# Minibinder design against an IreB family regulatory phosphoprotein

Target, an IreB family regulatory phosphoprotein from Bacillota: MAADEKTKIVRQRSEPVRDVLLAVHDALREKGYNPVGQLASYLLTGDPAYITSHRNARGLIRGIERDAILEAVLQQYLEGKSS

Starting binder: SEEELSEDEKFLVELLSAIAKKAKELIKKGEPPKKFKKNLKLFRKIAEKAAKNSDNPEVKKKLKKIAKIFKELLKEAEELEEELDEEEKKKKNS

Here is the predicted structure of the unmutated complex.
């Protein structure tokens, strides 16, 4: 079905990134960091030291291109608008 | 759900604001990261696209302000990198 296919494609492209971001966010919060601030510094600098190694968050986020992170955040916002 | 969409908008605004704040800090330190101007252009583009598609007037207003901040930061980054290039030339010539 066409609607399922479009939704499935979008979920496949953004779902793993969203899951990683949630895991990284929670890991940073558990370590007492401001998760948004640490992610912002990582996105701007590329320095993985901003991301805790707790719960393998650093390893998880290294598996994703930084611009793919920004695209996933934007696409999630845009999906809410268009659906 | 609609509550999740509201949180997505909040997260996007907070993230872009935090990026702008960090970029200001790096400019103040004189330590532009790799691809600084390219990344600032990307962040501005994302803020502008999100603002255009926002149905919430307050969020749209915030995103437009953020896009303007990235425009100003891009200009500051260009000036900083030009200053650093001139300092590098002085070291080579001395």
């Amino acid at each position: 079905m066409a609607a399922d296919e479009k939704t499935k494609i979008v979920r496949q492209r953004s779902e793993p990134v969203r899951d990683v971001l949630l895991a990284v966010h929670d890991a940073l919060r558990e370590k007492g960091y401001n998760p948004v601030g640490q992610l912002a510094s990582y996105l701007l600098t590329g320095d993985p030291a901003y991301i805790t190694s707790h719960r393998n968050a650093r390893g998880l986020i290294r598996g994703i291109e930084r611009d793919a992170i920004l695209e996933a955040v934007l696409q999630q916002y845009l999906e809410g608008k268009s659906s | 759900s609609e509550e999740e969409l509201s949180e997505d908008e909040k997260f996007l605004v907070e993230l872009l604001s935090a990026i702008a704040k960090k970029a200001k800090e790096l400019i103040k330190k004189g330590e532009p990261p790799k691809k600084f101007k390219k990344n600032l252009k990307l962040f501005r583009k994302i803020a502008e696209k999100a603002a255009k598609n926002s149905d919430n007037p307050e969020v749209k207003k915030k995103l437009k302000k953020i896009a303007k901040i990235f425009k100003e930061l891009l200009k500051e980054a260009e000036e900083l990198e030009e200053e650093l290039d001139e300092e590098e030339k002085k070291k080579k010539n001395s």

All structures and binding effects here are computed estimates that only experiments could confirm.

## The target's V36–T45 stretch and its surroundings

The first candidate carried K22L and F36Y. Binder K22 had rested against target S41 and L44 and hydrogen-bonded to Y50, while binder F36 lay on L44. The pair was predicted to make a much looser binder than the starting design. L22 sat against target A40 and S41, and Y36 stayed on L44. Leucine's inability to hydrogen-bond through its side chain may have mattered, as may the added hydroxyl at 36.

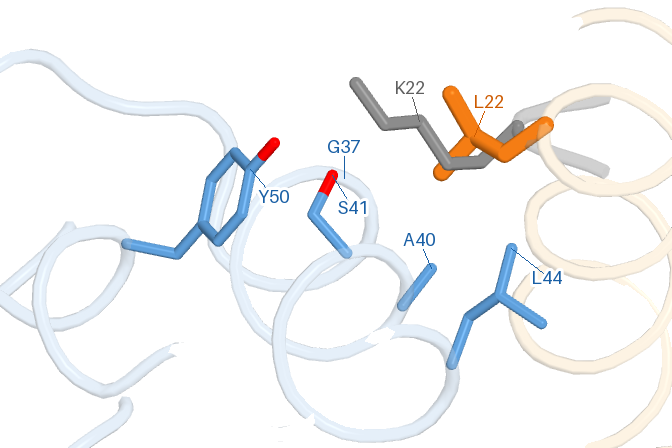
K22L beside target A40, S41, L44 and Y50, with the old side chain gray, the new one orange and target residues blue. Here and below, any dashes link polar atoms that lie close in one sampled model; the text counts only contacts that most of the models share.

L15Y and F36E came next. Binder L15 had nestled among target V36, L39, A40 and L43, and F36 touched L44. The modelled hold on the target was far weaker than the starting design's. No reliable pose emerged. Tyrosine may have crowded the leucine's site, and glutamate was probably a poor partner for greasy L44.

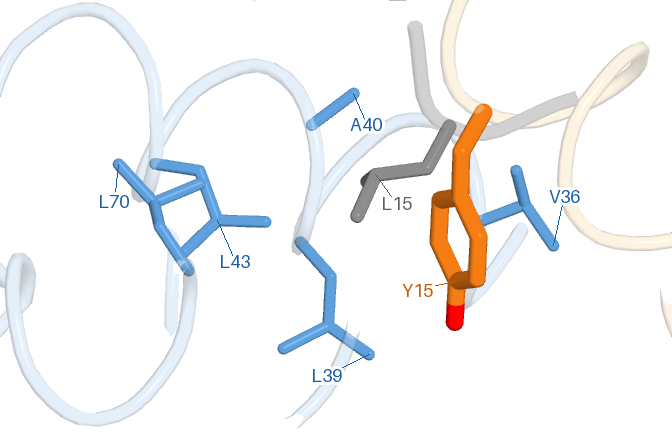
L15Y with target V36, L39, A40 and L43.

K22N and F36L revisited the binder positions facing target S41, Y50 and L44. This candidate was predicted to grip about as well as the start, and was not kept. N22 hydrogen-bonded to target S41, while L36 only grazed L44. Neither the Y50 bond nor a ring at 36 therefore seemed essential, though the new S41 bond may have compensated.

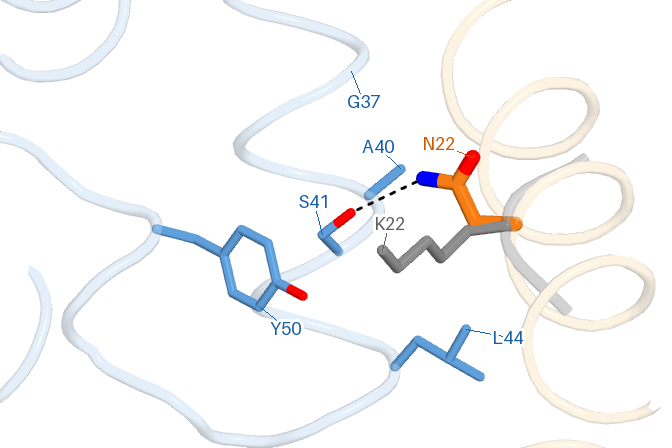
K22N with target S41, L44 and Y50.

E14F and K49R changed binder residues that only brushed the target, at V36 and at L74 and L78 respectively. Predicted binding worsened sharply relative to the start. The complex could not be modelled with confidence, and such faint original contacts did not explain why.

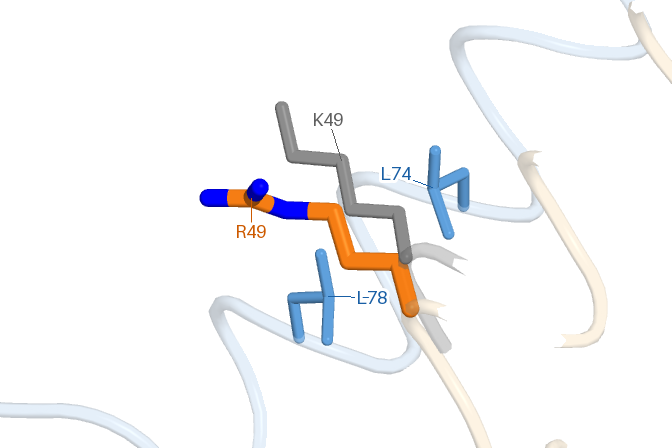
K49R with target L74 and L78.

L26F and F36Y replaced binder residues that both leaned on target L44. The calculation gave a large loss in affinity against the start. F26 lay on target T45 instead, Y36 remained on L44, and binder K22 lost its contacts with S41 and Y50. The larger ring at 26 may have disturbed its neighbours, although F36Y, shared with the first candidate, was also a suspect.

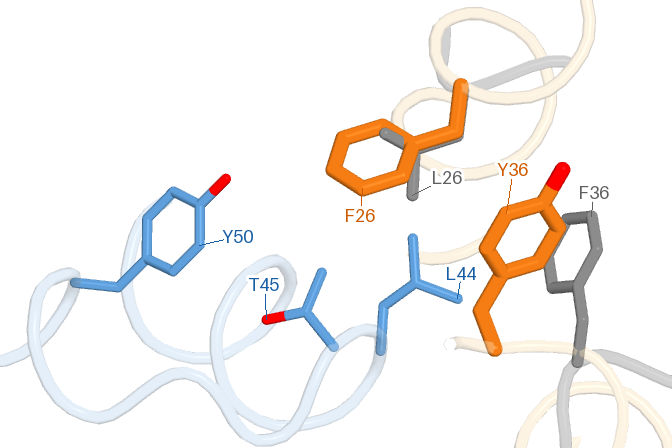
L26F and F36Y with target L44, T45 and Y50.

## Around target A40 and E71

A18T was paired with L42K. Binder A18 had hardly reached target V36, G37 and A40, while L42 rested on L70. The mutations likely made a tighter binder, and this became the best design so far. T18 settled against target V36 and A40, and K42 formed a salt bridge with E71. Binder L15 and L16 picked up target L70, while K22 let go of L44 and Y50. Threonine plausibly filled a small gap and lysine complemented an acidic patch, but their contributions could not be separated.

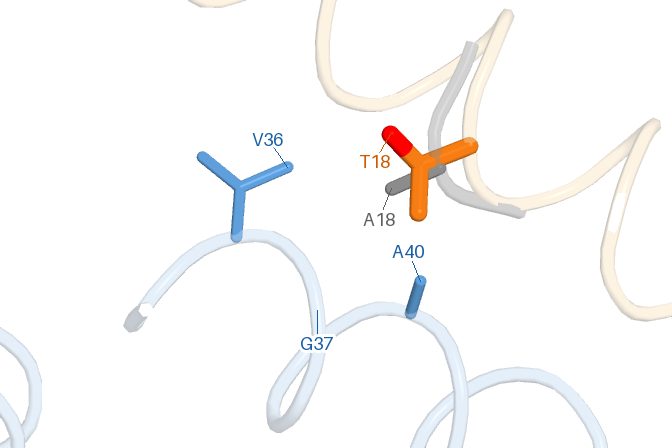
A18T with target V36, G37 and A40.

K42H and N53H were then added to that design, in which binder K42 paired with target E71 and N53 touched L78. The binder was predicted to hold on more tightly still, and this candidate became the best design so far, retaining T18. H42 lay against target D67 and E71 and hydrogen-bonded to E71, while H53 stayed on L78. A formal salt bridge thus seemed unnecessary. Histidine's flat, polar ring may have suited either site.

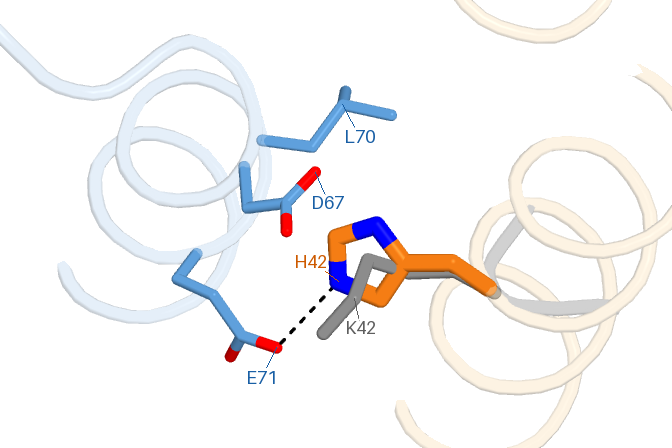
K42H with target D67, L70 and E71.

I46Y and S54R followed. Binder I46 had covered target L70, E71 and L74, and S54 just skimmed Y77. The predicted grip was much worse than that of the best design so far. Y46 hydrogen-bonded to target E71 and R54 lay on Y77, but binder L15 and L16 lost target L70, and H42 lost D67. The bulky tyrosine may have pushed the surfaces apart.

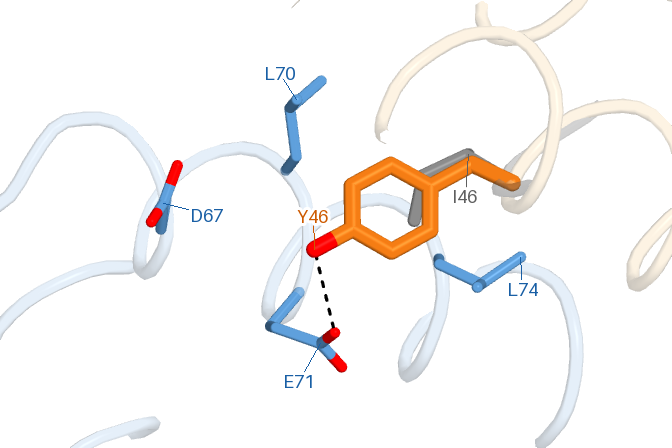
I46Y with target D67, L70, E71 and L74.

The next candidate combined K22Y and F43I. Binder K22 now lay along target G37, A40 and S41, hydrogen-bonding to S41, and F43 spanned L43, L44 and L70. Computed binding worsened greatly. Y22 covered the same residues without the hydrogen bond, and I43 reached only target L70. Isoleucine was probably too short to bridge the site as phenylalanine had, and the missing polar contact may have added to the cost.

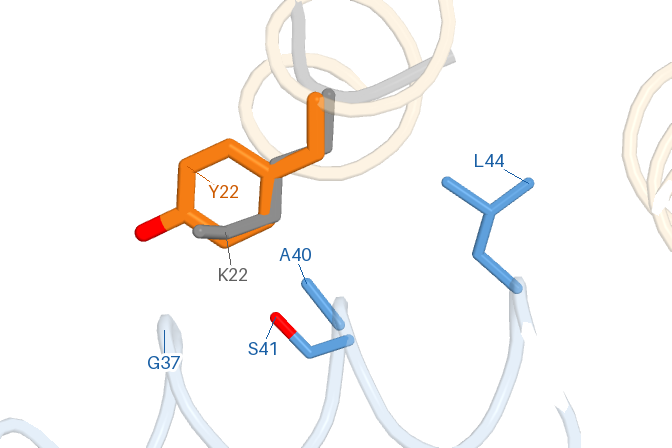
K22Y with target G37, A40, S41 and L44.

## The binder's first helix, from target K81 to V36

E9Q came with D85R. Binder E9 had touched target Y77 and formed a salt bridge with K81, whereas D85 had no lasting target contact. The prediction was a loss in affinity. Q9 kept Y77 but lost the salt bridge, and R85 remained out of steady contact. Removing the charge opposite K81 was the simplest explanation, though an indirect effect of D85R was possible.

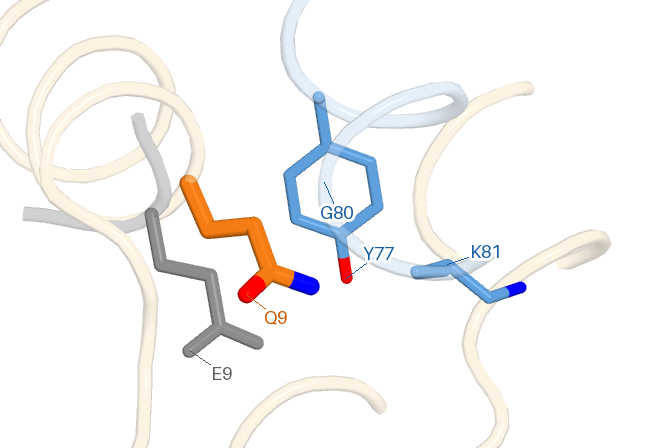
E9Q with target Y77, G80 and K81.

D8E and L12E altered binder residues that lay on target Q76 and on V73 and Y77, respectively. They likely made a far looser binder than the best design so far. E8 found no stable partner, and E12 stayed against target V73 and Y77. Binder F11 lost V73, and A50 lost its backbone hydrogen bond to Y77. Placing a carboxylate against a largely nonpolar surface was probably costly.

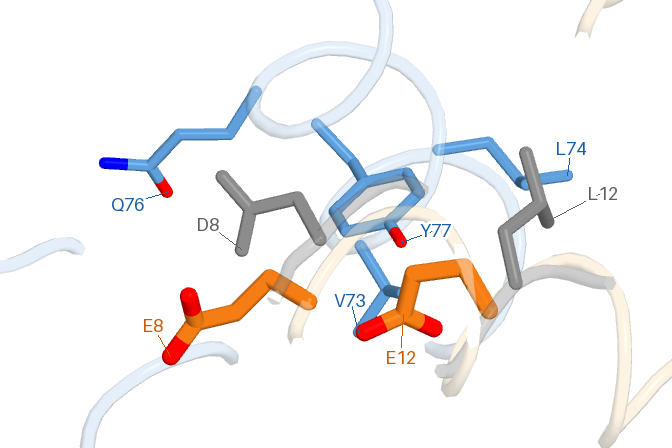
L12E and D8E with target V73, L74, Q76 and Y77.

F11W and H53R were tried together. Binder F11 had bridged target V36 and V73, and H53 rested on L78. The modelled hold was much looser. W11 touched target L39 and V73 but no longer V36, R53 stayed on L78, and binder D8 came off Q76. The larger indole may have shifted the helix, but the arginine could not be ruled out.

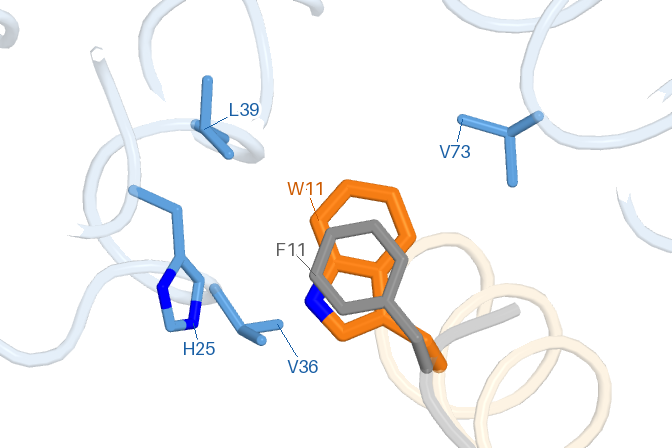
F11W with target V36, L39 and V73.

F11T and L15F changed neighbouring binder residues, with F11 on target V36 and V73, and L15 among V36, L39, A40, L43 and L70. This binder was expected to grip far worse. Its placement on the target was uncertain. Threonine may have left a gap at 11, while phenylalanine, like tyrosine earlier, may have been too large at 15.

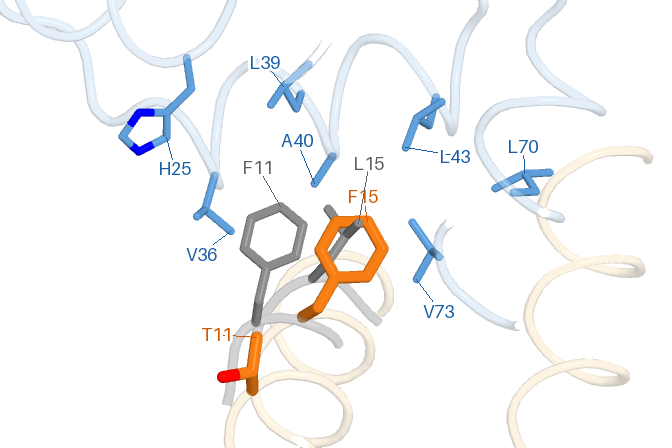
L15F and F11T with target V36, L39, A40, L43, L70 and V73.

D8Y and L16D replaced the binder residues touching target Q76 and L70, respectively. Predicted binding worsened severely. The modelling gave no dependable pose. Aspartate, being charged and poor at supporting helices, seemed ill suited to the nonpolar site at 16, though the tyrosine's part was unknown.

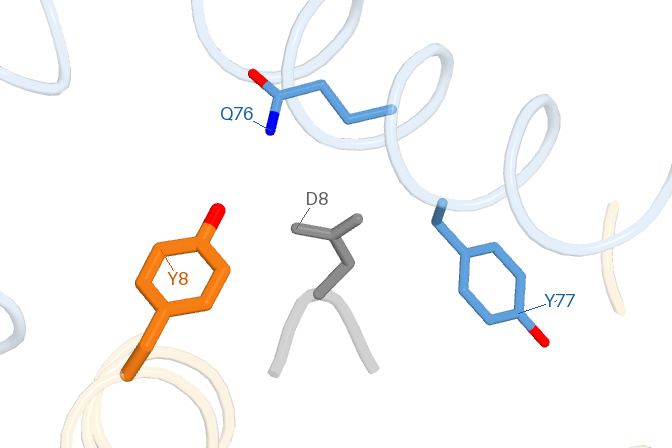
D8Y with target Q76 and Y77, the variant being overlaid on the earlier design's pose.

## The nonpolar centre and the rim near Y77

I19Y was combined with I46L. Binder I19 had sat against target A40 and L44, and I46 against L70, E71 and L74. The result was a large computed loss in affinity. Y19 additionally reached target L43, but L46 kept only L74. Binder L15 and L16 lost target L70, and T18 lost V36. Extra bulk at 19 or altered branching at 46 may have upset a close fit.

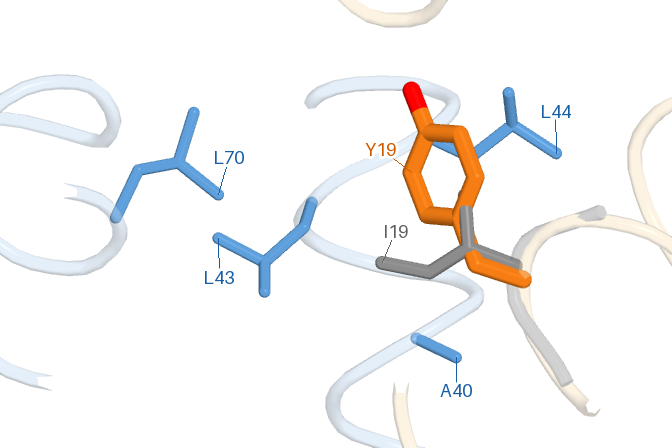
I19Y with target A40, L43, L44 and L70.

D8F accompanied another use of F43I. Binder D8 had touched target Q76, and F43 had spanned L43, L44 and L70. The pair likely made a looser binder than the best design so far. F8 spread across target V73, Q76 and Y77, while I43 again reached only L70. Both F43I candidates also pulled binder L15 and L16 off L70, suggesting that the ring at 43 supported this cluster, although the mutation was never tested alone.

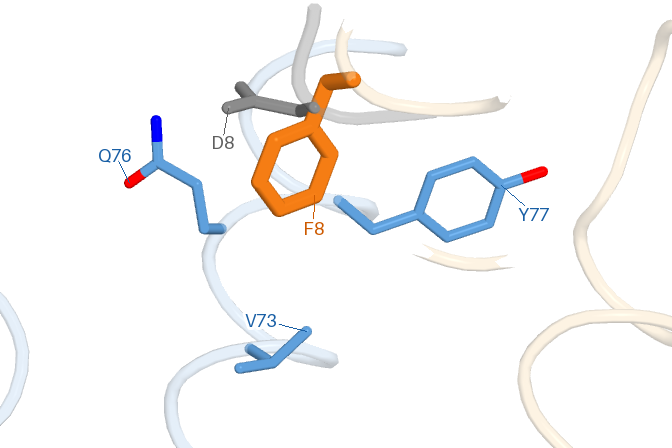
D8F with target V73, Q76 and Y77.

E14M and K49M changed binder residues that grazed target V36 and lay on L74, respectively. The binder was predicted to hold on about as tightly as the best design so far, which stayed in place. M14 made fuller contact with V36, and M49 stayed on L74. Flexible, unbranched methionine apparently fitted these edges, where phenylalanine and arginine together had fared poorly in the starting design.

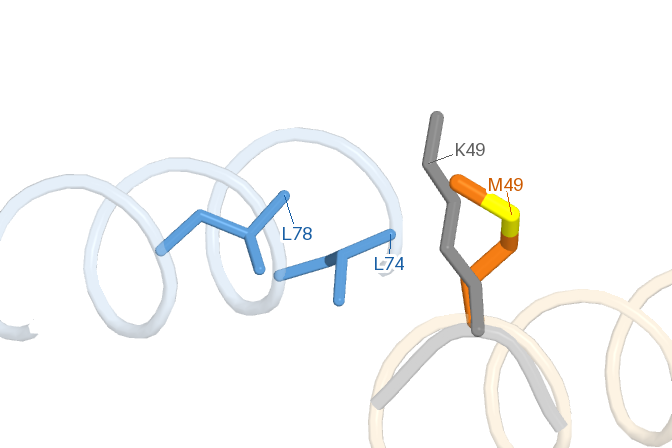
K49M with target L74 and L78.

F36R and S54E replaced binder residues that by now only lightly touched target L44 and Y77, respectively. The predicted grip was worse. R36 skimmed target L44 and T45, while E54 hydrogen-bonded to Y77 and formed a salt bridge with K81. Binder I19 lost L44. The new polar contacts were probably exposed to water and may have been worth less than the disturbed nonpolar packing.

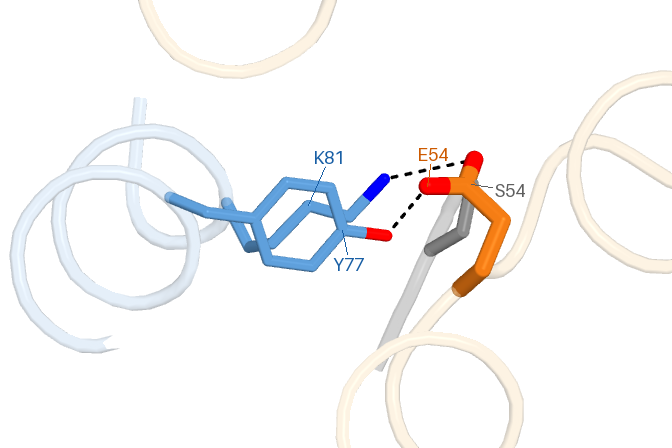
S54E with target Y77 and K81.

## What the target favors

The best design overall was the candidate that introduced K42H and N53H. It differed from the start by A18T, L42H and N53H, and had a confidently modelled interface and much stronger predicted binding.

Final binder: SEEELSEDEKFLVELLSTIAKKAKELIKKGEPPKKFKKNLKHFRKIAEKAAKHSDNPEVKKKLKKIAKIFKELLKEAEELEEELDEEEKKKKNS

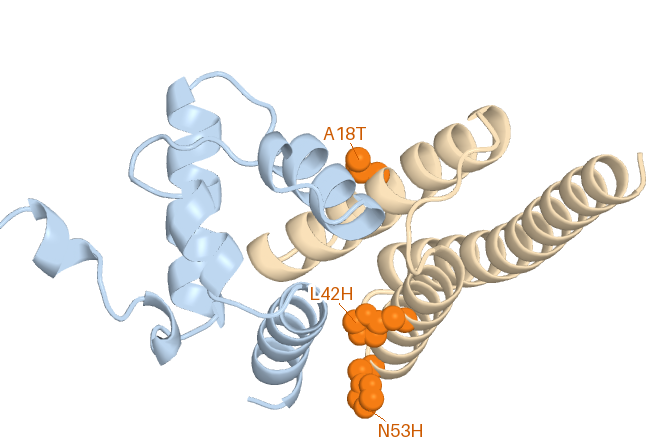
The final complex, with the target pale blue, the binder pale orange and side chains that differ from the start shown as orange spheres.

The predictions favored a closely fitted nonpolar centre. Binder F11, L12, L15, L16 and I19 on the first helix, with F43 and I46 on the second, covered target V36, L39, A40, L43, L44, L70, V73, L74 and Y77. Binder A23, L26 and P33 added cover over L44. Every candidate that altered one of the seven central residues was predicted to bind less well, though each also carried a second mutation.

Around that centre, the predictions favored a small threonine at binder position 18 against target V36 and A40, histidine at 42 facing D67 and E71, and histidine at 53 on L78. They were also consistent with keeping an acidic residue at 9 opposite target K81 and a hydrogen-bonding one at 22 near S41. Methionine was tolerated at 14 and 49.

The changes to avoid, on these predictions, were larger rings at binder positions 11, 15, 19, 26 and 46, acidic residues at 12 and 16, a shorter side chain at 43, and tyrosine or charged residues at 36. New hydrogen bonds or salt bridges at the rim did not rescue candidates whose central packing was disturbed.